Scientist: The surface this antibody Fv covers on an IS110 family transposase runs from helices rich in lysine across loops to a short strand.

The target is: MIKENFIYVGIDLHKETHTAVMIDCYNQKLGEITFPNRPADFPKLVTKVKKCNTDGKEVVYGLENAYGYGRALAVWLIDKGYLVKDVNTAISHRQAKHRGAMYRKSDSDDVEAIALATLNMLDKLPNACPNDAY

The starting binder is: VH: QVQLVQSGAEVKKPGSSVKVSCKASGGSFRRNAFSWVRQAPGQGLEWMGGILPVLGKTNYAQKFQGRVTITADESTSTAYMELSSLRSEDTAVYYCARAQVHLGYFDFWGQGTLVTVSS VL: DIQMTQSPSSLSASVGDRVTITCRASQSIVEMLNWYQQKPGKAPKLLIYAADSLHSGVPSRFSGSGSGTDFTLTISSLQPEDFATYYCQQENSLPWTFGQGTKVEIK

Modelled complex:
Amino acid sequence: MIKENFIYVGIDLHKETHTAVMIDCYNQKLGEITFPNRPADFPKLVTKVKKCNTDGKEVVYGLENAYGYGRALAVWLIDKGYLVKDVNTAISHRQAKHRGAMYRKSDSDDVEAIALATLNMLDKLPNACPNDAY
Amino acid sequence: QVQLVQSGAEVKKPGSSVKVSCKASGGSFRRNAFSWVRQAPGQGLEWMGGILPVLGKTNYAQKFQGRVTITADESTSTAYMELSSLRSEDTAVYYCARAQVHLGYFDFWGQGTLVTVSS
Amino acid sequence: DIQMTQSPSSLSASVGDRVTITCRASQSIVEMLNWYQQKPGKAPKLLIYAADSLHSGVPSRFSGSGSGTDFTLTISSLQPEDFATYYCQQENSLPWTFGQGTKVEIK
């Protein structure tokens, strides 16, 4: 995959809300959004991503915990045809450390680490595959 | 630069079928949704259905369910629409249109294919 | 299906006029509303997506607004090349549906 053809959306998934950060292939922040973990609110994510994606690039979603609190969102995104990557806790934690060392004094942000992991490991991360058939 | 090129105009008799092609270039074919939108003379735009090649997922408007078949060939980056049991009211310009993933905002359109149904 | 109703069906305006076209959805579509321009004999062209976001290459005299059920396309200073038919289209739920169109004629 050619990294320059994508924008990367890292999503930190929680029981009641989700937080997403959008970055380009140069790790420049394009935007962020926090939205409720309810199917009726999932369109808010896609709308925000569309507004940040002014060049019309393909979108890759990196989800930490896609089989837990994020299962409904992961299923919904896959049904829309988006590429959804599973970012496990060890991968995102390693990226947070690497990002911190790179900037020396920047605070660690879990959602930004998930986005960066999605960018850096695009070809290595497994696709999220909920048990439900499509 | 994305480009959609459609097959040429056709004249058909009632009861026959038509198959229109839409060749895409300049972008990812398999992860973009390709829809067919028709426009009868002097009328507005009408969505008929679409396909997302990566999933093989098709959706059809209820009006066309059972008469329309939409397919995609990834090896040639070509989407197809076949409309059967043609009637005179099927006379229209048929557009293919692209949306990013299985979404419905159509950022690129083919040039249109006029299909005329007459005795 | 979500019905999209445009108003007016047609209008005539002079170069330099401010033009406003409205679009109403039969149920909430949040901001999932797109606007297209179609000139005679040509394919439609995307102008605005997500209710208010300008598509690449579209002149800044075009703007969109609204959320929920009521949406507006505005041309701040009409130009001769803006003679066309304008369509709104909802992207909230399948089937995708268009408004009936608004024809803008230049006096």

Colleague: All structures and binding effects here are computed, not measured. H: and L: mark the binder's heavy and light chains, and residues without a prefix are the target's. Numbering is sequential along each chain.

Scientist: What do H:L52F and L:W96F do to the starting design?

Colleague: Predicted affinity decreases, so the start remains the running best. In CDR-H2, phenylalanine rests on G81, where leucine only grazed K80 and G81. Neither residue at L:96 has a steady target contact. L:V30 gains packing with P43 and K44, but H:R31 leaves L83 and L:Y49 loses its hydrogen bond to the K50 backbone, which may cost more.

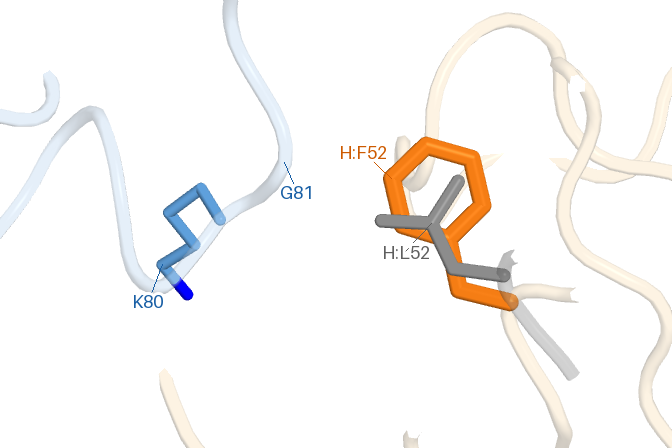
H:L52F is shown near K80 and G81, with the old side chain gray, the new one orange and target residues blue. Only one of the repeated predictions is pictured each time, with dashes for its possible hydrogen bonds; only those that persist from model to model count as bonds in the text.

Scientist: And H:H102D with L:V30I?

Colleague: Predicted affinity increases, making this the running best. Aspartate in CDR-H3 keeps histidine's packing and backbone-to-backbone hydrogen bond with K80, a bond that needs no particular side chain. L:30 has no lasting contact either way, so the contacts leave the gain unexplained.

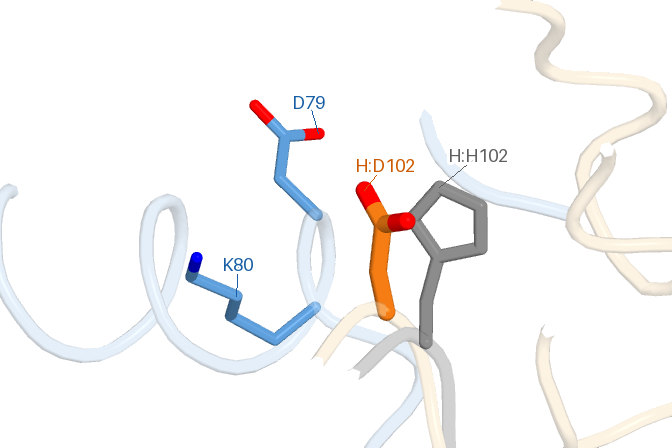
H:H102D is shown with D79 and K80.

Scientist: What about H:L103V with L:D52Q?

Colleague: Predicted affinity decreases sharply, and both are dropped. H:L103 lay against V46 and K50, while L:D52 formed a salt bridge with K51. The candidate cannot be placed reliably, but shorter reach and lost charge are plausible causes.

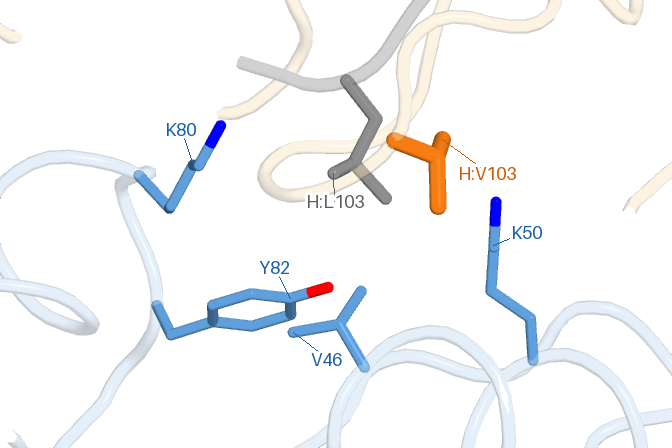
H:L103V is overlaid on the earlier pose beside V46, K50, K80 and Y82.

Scientist: How do H:K57R and H:Q100N fare?

Colleague: They increase predicted affinity and join the running best. H:K57 was by now only brushing D79, whereas arginine makes a salt bridge and bonds to its backbone. The shorter H:N100 gives up glutamine's hydrogen bond to the G56 backbone and skims E58. Nearby, H:R31 pairs with E58, H:L55 shifts from D79 to G81, and H:D102 moves from K80 to E58 and V59. The new salt bridges may outweigh bringing two acids together.

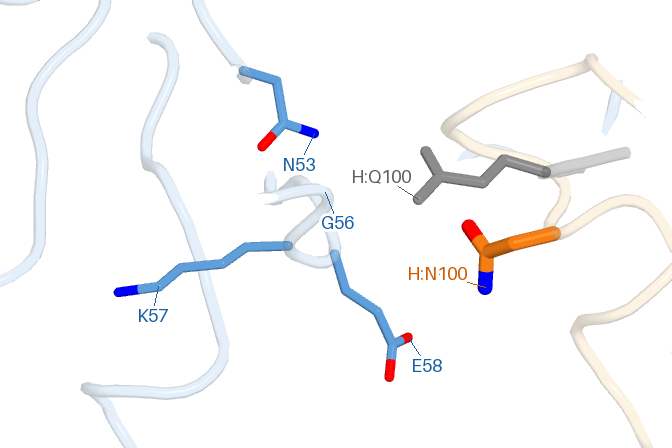
H:Q100N is shown with N53, G56, K57 and E58.

Scientist: What happens with H:D102R and L:Y49I?

Colleague: There is a large decrease in predicted affinity, so neither stays. H:D102 touched E58 and bonded to the V59 backbone, and the framework residue L:Y49 lay against K50. Arginine might seem a better neighbour for E58, but its bulk or the loss of the tyrosine ring could interfere. No dependable pose settles the matter.

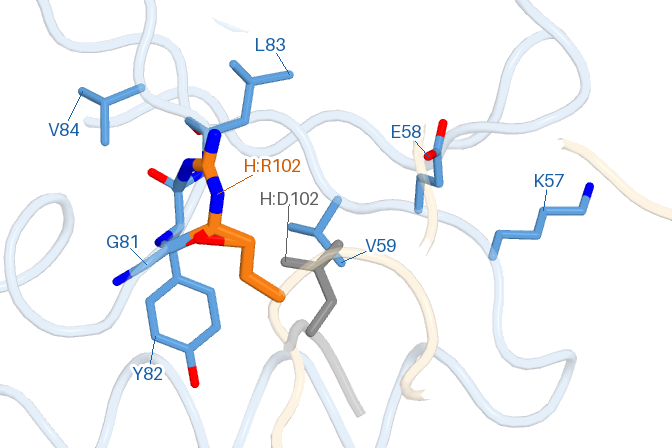
H:D102R is shown with surrounding residues including E58, V59 and Y82.

Scientist: Suppose the mutations are H:R57K, H:A99S, H:N100Q and H:D102H?

Colleague: Predicted affinity decreases, and the running best stands. Glutamine and histidine recover their bonds to the G56 and K80 backbones, while H:99 stays out of steady contact. Lysine holds the D79 backbone but lacks arginine's salt bridge, which may contribute to the decline.

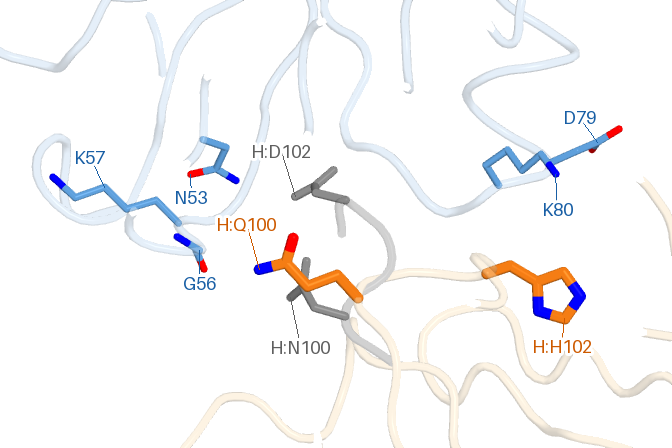
H:D102H and H:N100Q are shown near G56 and K80, with the old binder overlaid on the new pose.

Scientist: And L:I30W with L:Y49N?

Colleague: Predicted affinity decreases steeply, and the pair is set aside. Tryptophan extends the CDR-L1 contact from P43 to K44 and T47, but asparagine loses K50. An aromatic ring suits lysine's long carbon chain and charged tip, so that loss may dominate, though tryptophan could carry its own cost.

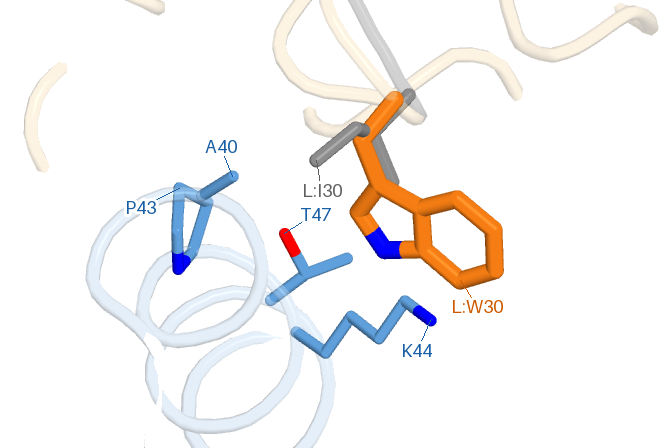
L:I30W is shown with A40, P43, K44 and T47.

Scientist: What comes of H:R31K with L:Y49Q?

Colleague: A large decrease in predicted affinity rules this candidate out, and its pose is uncertain. In CDR-H1, H:R31 held both the E58 side chain and the G81 backbone. Lysine keeps the charge but may not span both as arginine's branched tip does, and glutamine removes the ring beside K50.

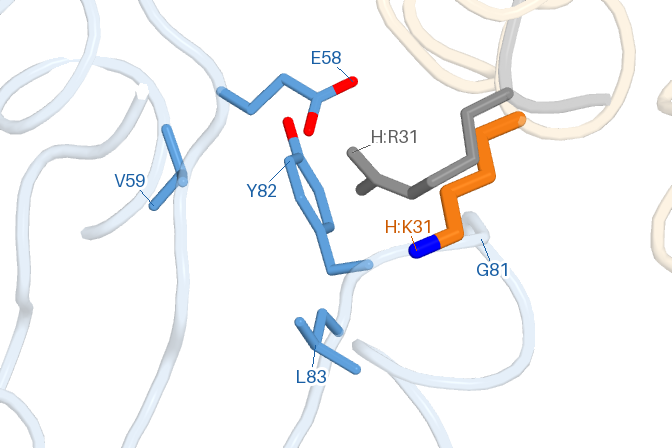
H:R31K is shown with E58, V59, G81, Y82 and L83.

Scientist: What does L:H55Y do alone?

Colleague: It increases predicted affinity and is carried forward. Neither histidine nor tyrosine at this CDR-L2 position steadily touches the target, so the effect may be indirect.

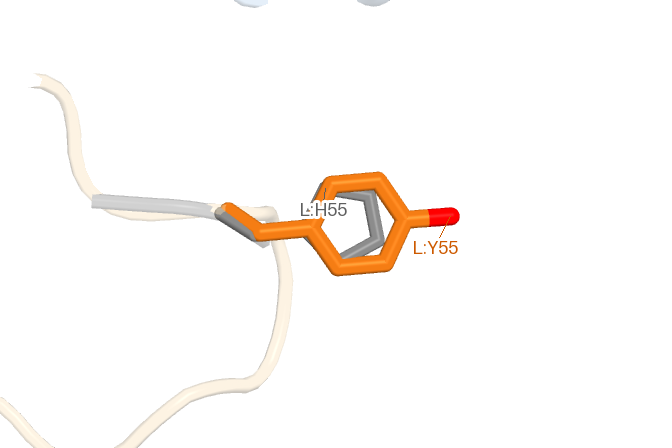
L:H55Y is shown with no target residue close enough to draw.

Scientist: How about L:M32E and L:S53V?

Colleague: Predicted affinity is essentially unchanged, so the running best stays. Glutamate, like methionine, only grazes P43, T47 and K50, forming no salt bridge. Valine sits more firmly against K51 than serine did, without a net benefit for the pair.

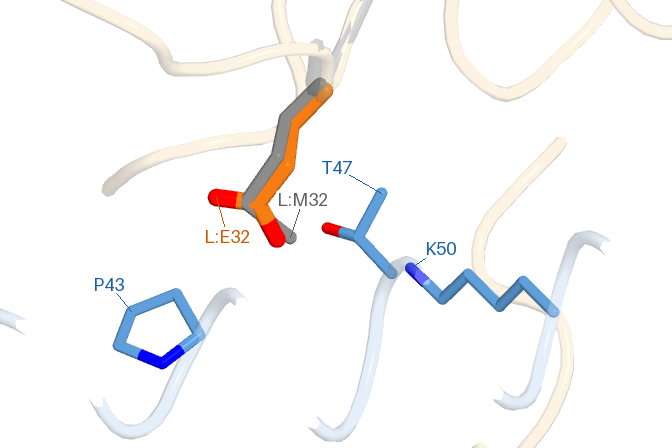
L:M32E is shown with P43, T47 and K50.

Scientist: And H:S28N, L:S53V, L:N92L and L:S93E together?

Colleague: With these, predicted affinity increases, and all four enter the running best. In CDR-L3, leucine meets P43, a nonpolar ring that asparagine did not engage. Valine again settles against K51, as does L:E31. H:28 and L:93 have no steady contact before or after. Added packing is a likely reason, though no mutation can take sole credit.

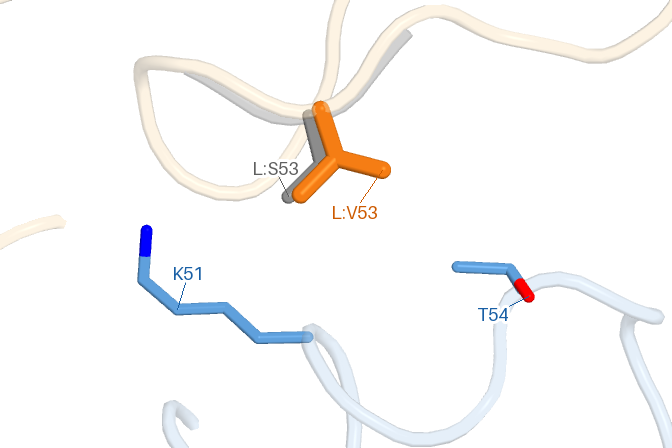
L:S53V is shown with K51 and T54.

Scientist: What follows from H:R31L, H:D102E, L:A50V and L:E91Y?

Colleague: Predicted affinity decreases greatly, and none is kept. The mutations remove the charges that paired H:R31 with E58 and L:E91 with K50. They also enlarge L:A50, which sat against K51, and lengthen the acid beside V59. Without a trustworthy pose, lost salt bridges and crowding remain suspicions.

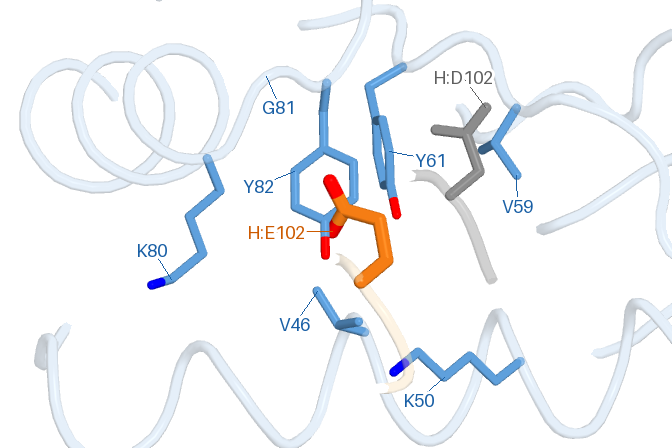
H:D102E is overlaid on the earlier pose near K50, V59 and Y82.

Scientist: And H:R31Y by itself?

Colleague: It strongly decreases predicted affinity, so arginine stays. Tyrosine lies against M1 and F6 instead of bonding to E58 and G81. H:N32 picks up a hydrogen bond to E58, but H:R57 loses its D79 salt bridge and H:L55 leaves G81. This suggests that H:R31 also helps position the neighbouring loop on the target.

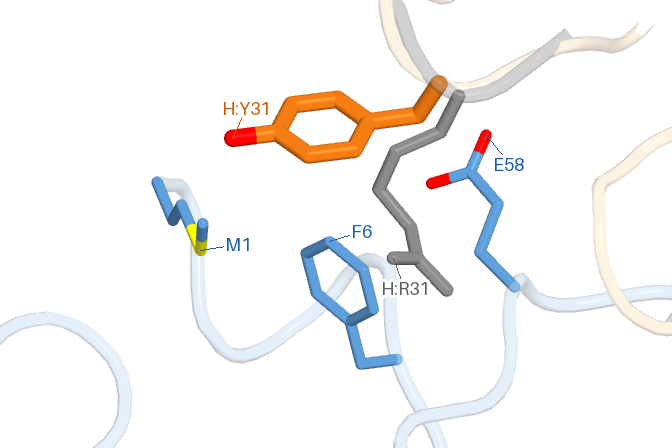
H:R31Y is shown with M1, F6 and E58, with the old binder overlaid on the new pose.

Scientist: What of H:L52A, H:L55I, H:D102E and L:L92I?

Colleague: The decrease in predicted affinity is large, leaving the running best intact. The isoleucines preserve contact with G81 and P43, while alanine loses a faint touch on K80. Glutamate trades the hydrogen bond with V59 for one with Y82. The bonds from H:R31 to G81 and H:L103 to K50 also vanish, so these modest changes may together disturb the fit.

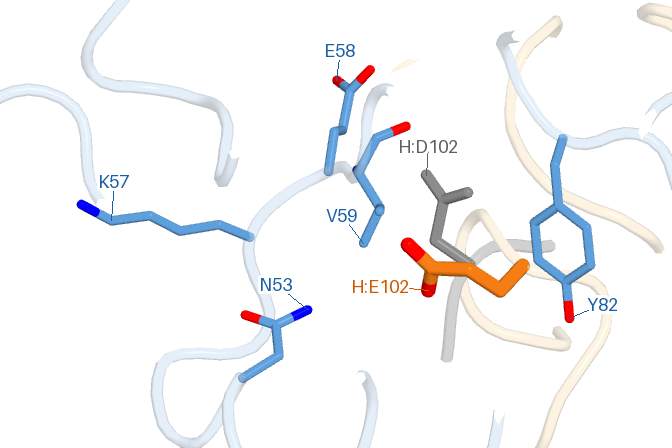
H:D102E is shown with N53, K57, E58, V59 and Y82.

Scientist: How does a candidate with H:L55F, H:R57L, L:Y49D and L:D52N compare?

Colleague: Its predicted affinity decreases sharply, and it is discarded. It has no reliable pose, but leucine and asparagine cannot keep the salt bridges to D79 and K51. The ring against K50 also goes, and a bulkier residue replaces the leucine at G81. Any of these could matter.

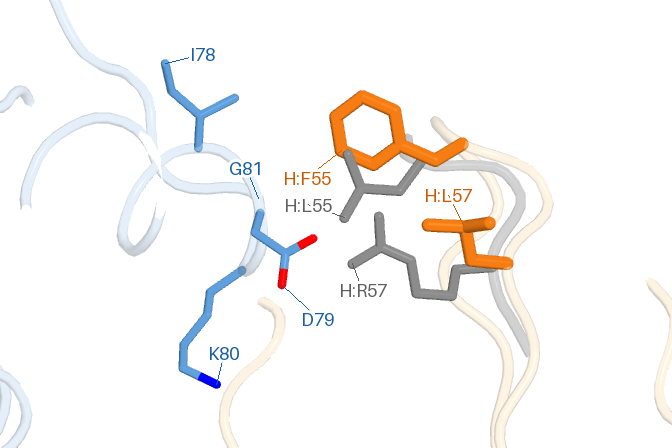
H:L55F and H:R57L are overlaid on the earlier pose beside I78, D79, K80 and G81.

Scientist: And H:R31K with L:E31R?

Colleague: Predicted affinity decreases heavily, so neither is adopted. L:E31 paired with K51, which arginine would probably repel, and lysine may not reproduce the hold of H:R31 on E58 and G81. The pose is too uncertain to confirm either idea.

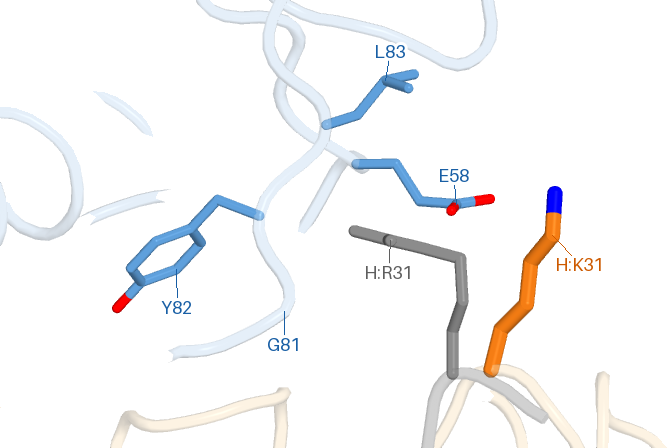
H:R31K is overlaid on the earlier pose beside E58, G81, Y82 and L83.

Scientist: Which design is best overall?

Colleague: The one carrying H:S28N, H:K57R, H:Q100N, H:H102D, L:V30I, L:S53V, L:H55Y, L:N92L and L:S93E. Its predicted affinity is far above the start's, and its interface is modelled with confidence.

Its sequence is: VH: QVQLVQSGAEVKKPGSSVKVSCKASGGNFRRNAFSWVRQAPGQGLEWMGGILPVLGRTNYAQKFQGRVTITADESTSTAYMELSSLRSEDTAVYYCARANVDLGYFDFWGQGTLVTVSS VL: DIQMTQSPSSLSASVGDRVTITCRASQSIIEMLNWYQQKPGKAPKLLIYAADVLYSGVPSRFSGSGSGTDFTLTISSLQPEDFATYYCQQELELPWTFGQGTKVEIK

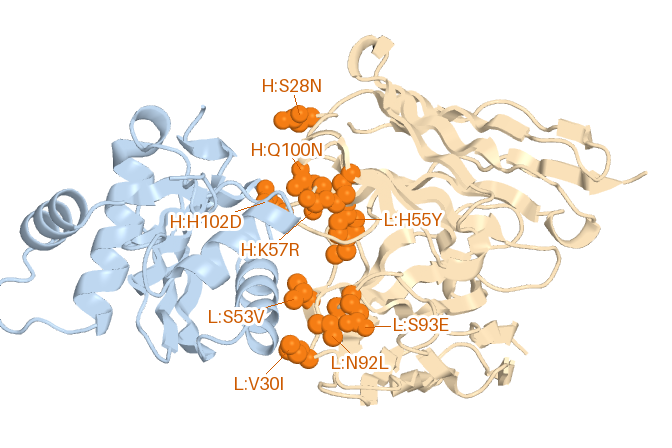
The final complex is shown with the target pale blue, the binder pale orange and side chains that differ from the start as orange spheres.

Scientist: So what does this target want from a binder?

Colleague: The predictions favor arginines facing its acids, with H:R31 spanning E58 and the G81 backbone and H:R57 holding D79. Around them, H:L55 and H:V101 cover G81, H:L103 meets K50 and G56, and H:D102 bonds to V59 despite the nearby negative charge.

On the light chain, they favor acids facing the lysines: L:E91 at K50, and L:E31 and L:D52 at K51. Packing comes from aromatic L:Y49 on K50, small L:A50 and L:V53 on K51, and aliphatic L:I30 and L:L92 on P43. Tyrosine is preferred at L:55 even without contact.

They argue against removing or reversing those paired charges, replacing L:Y49, lengthening H:D102 or shortening H:L103. Among these warnings only H:R31Y is isolated, and the rest are inferred from combined mutations.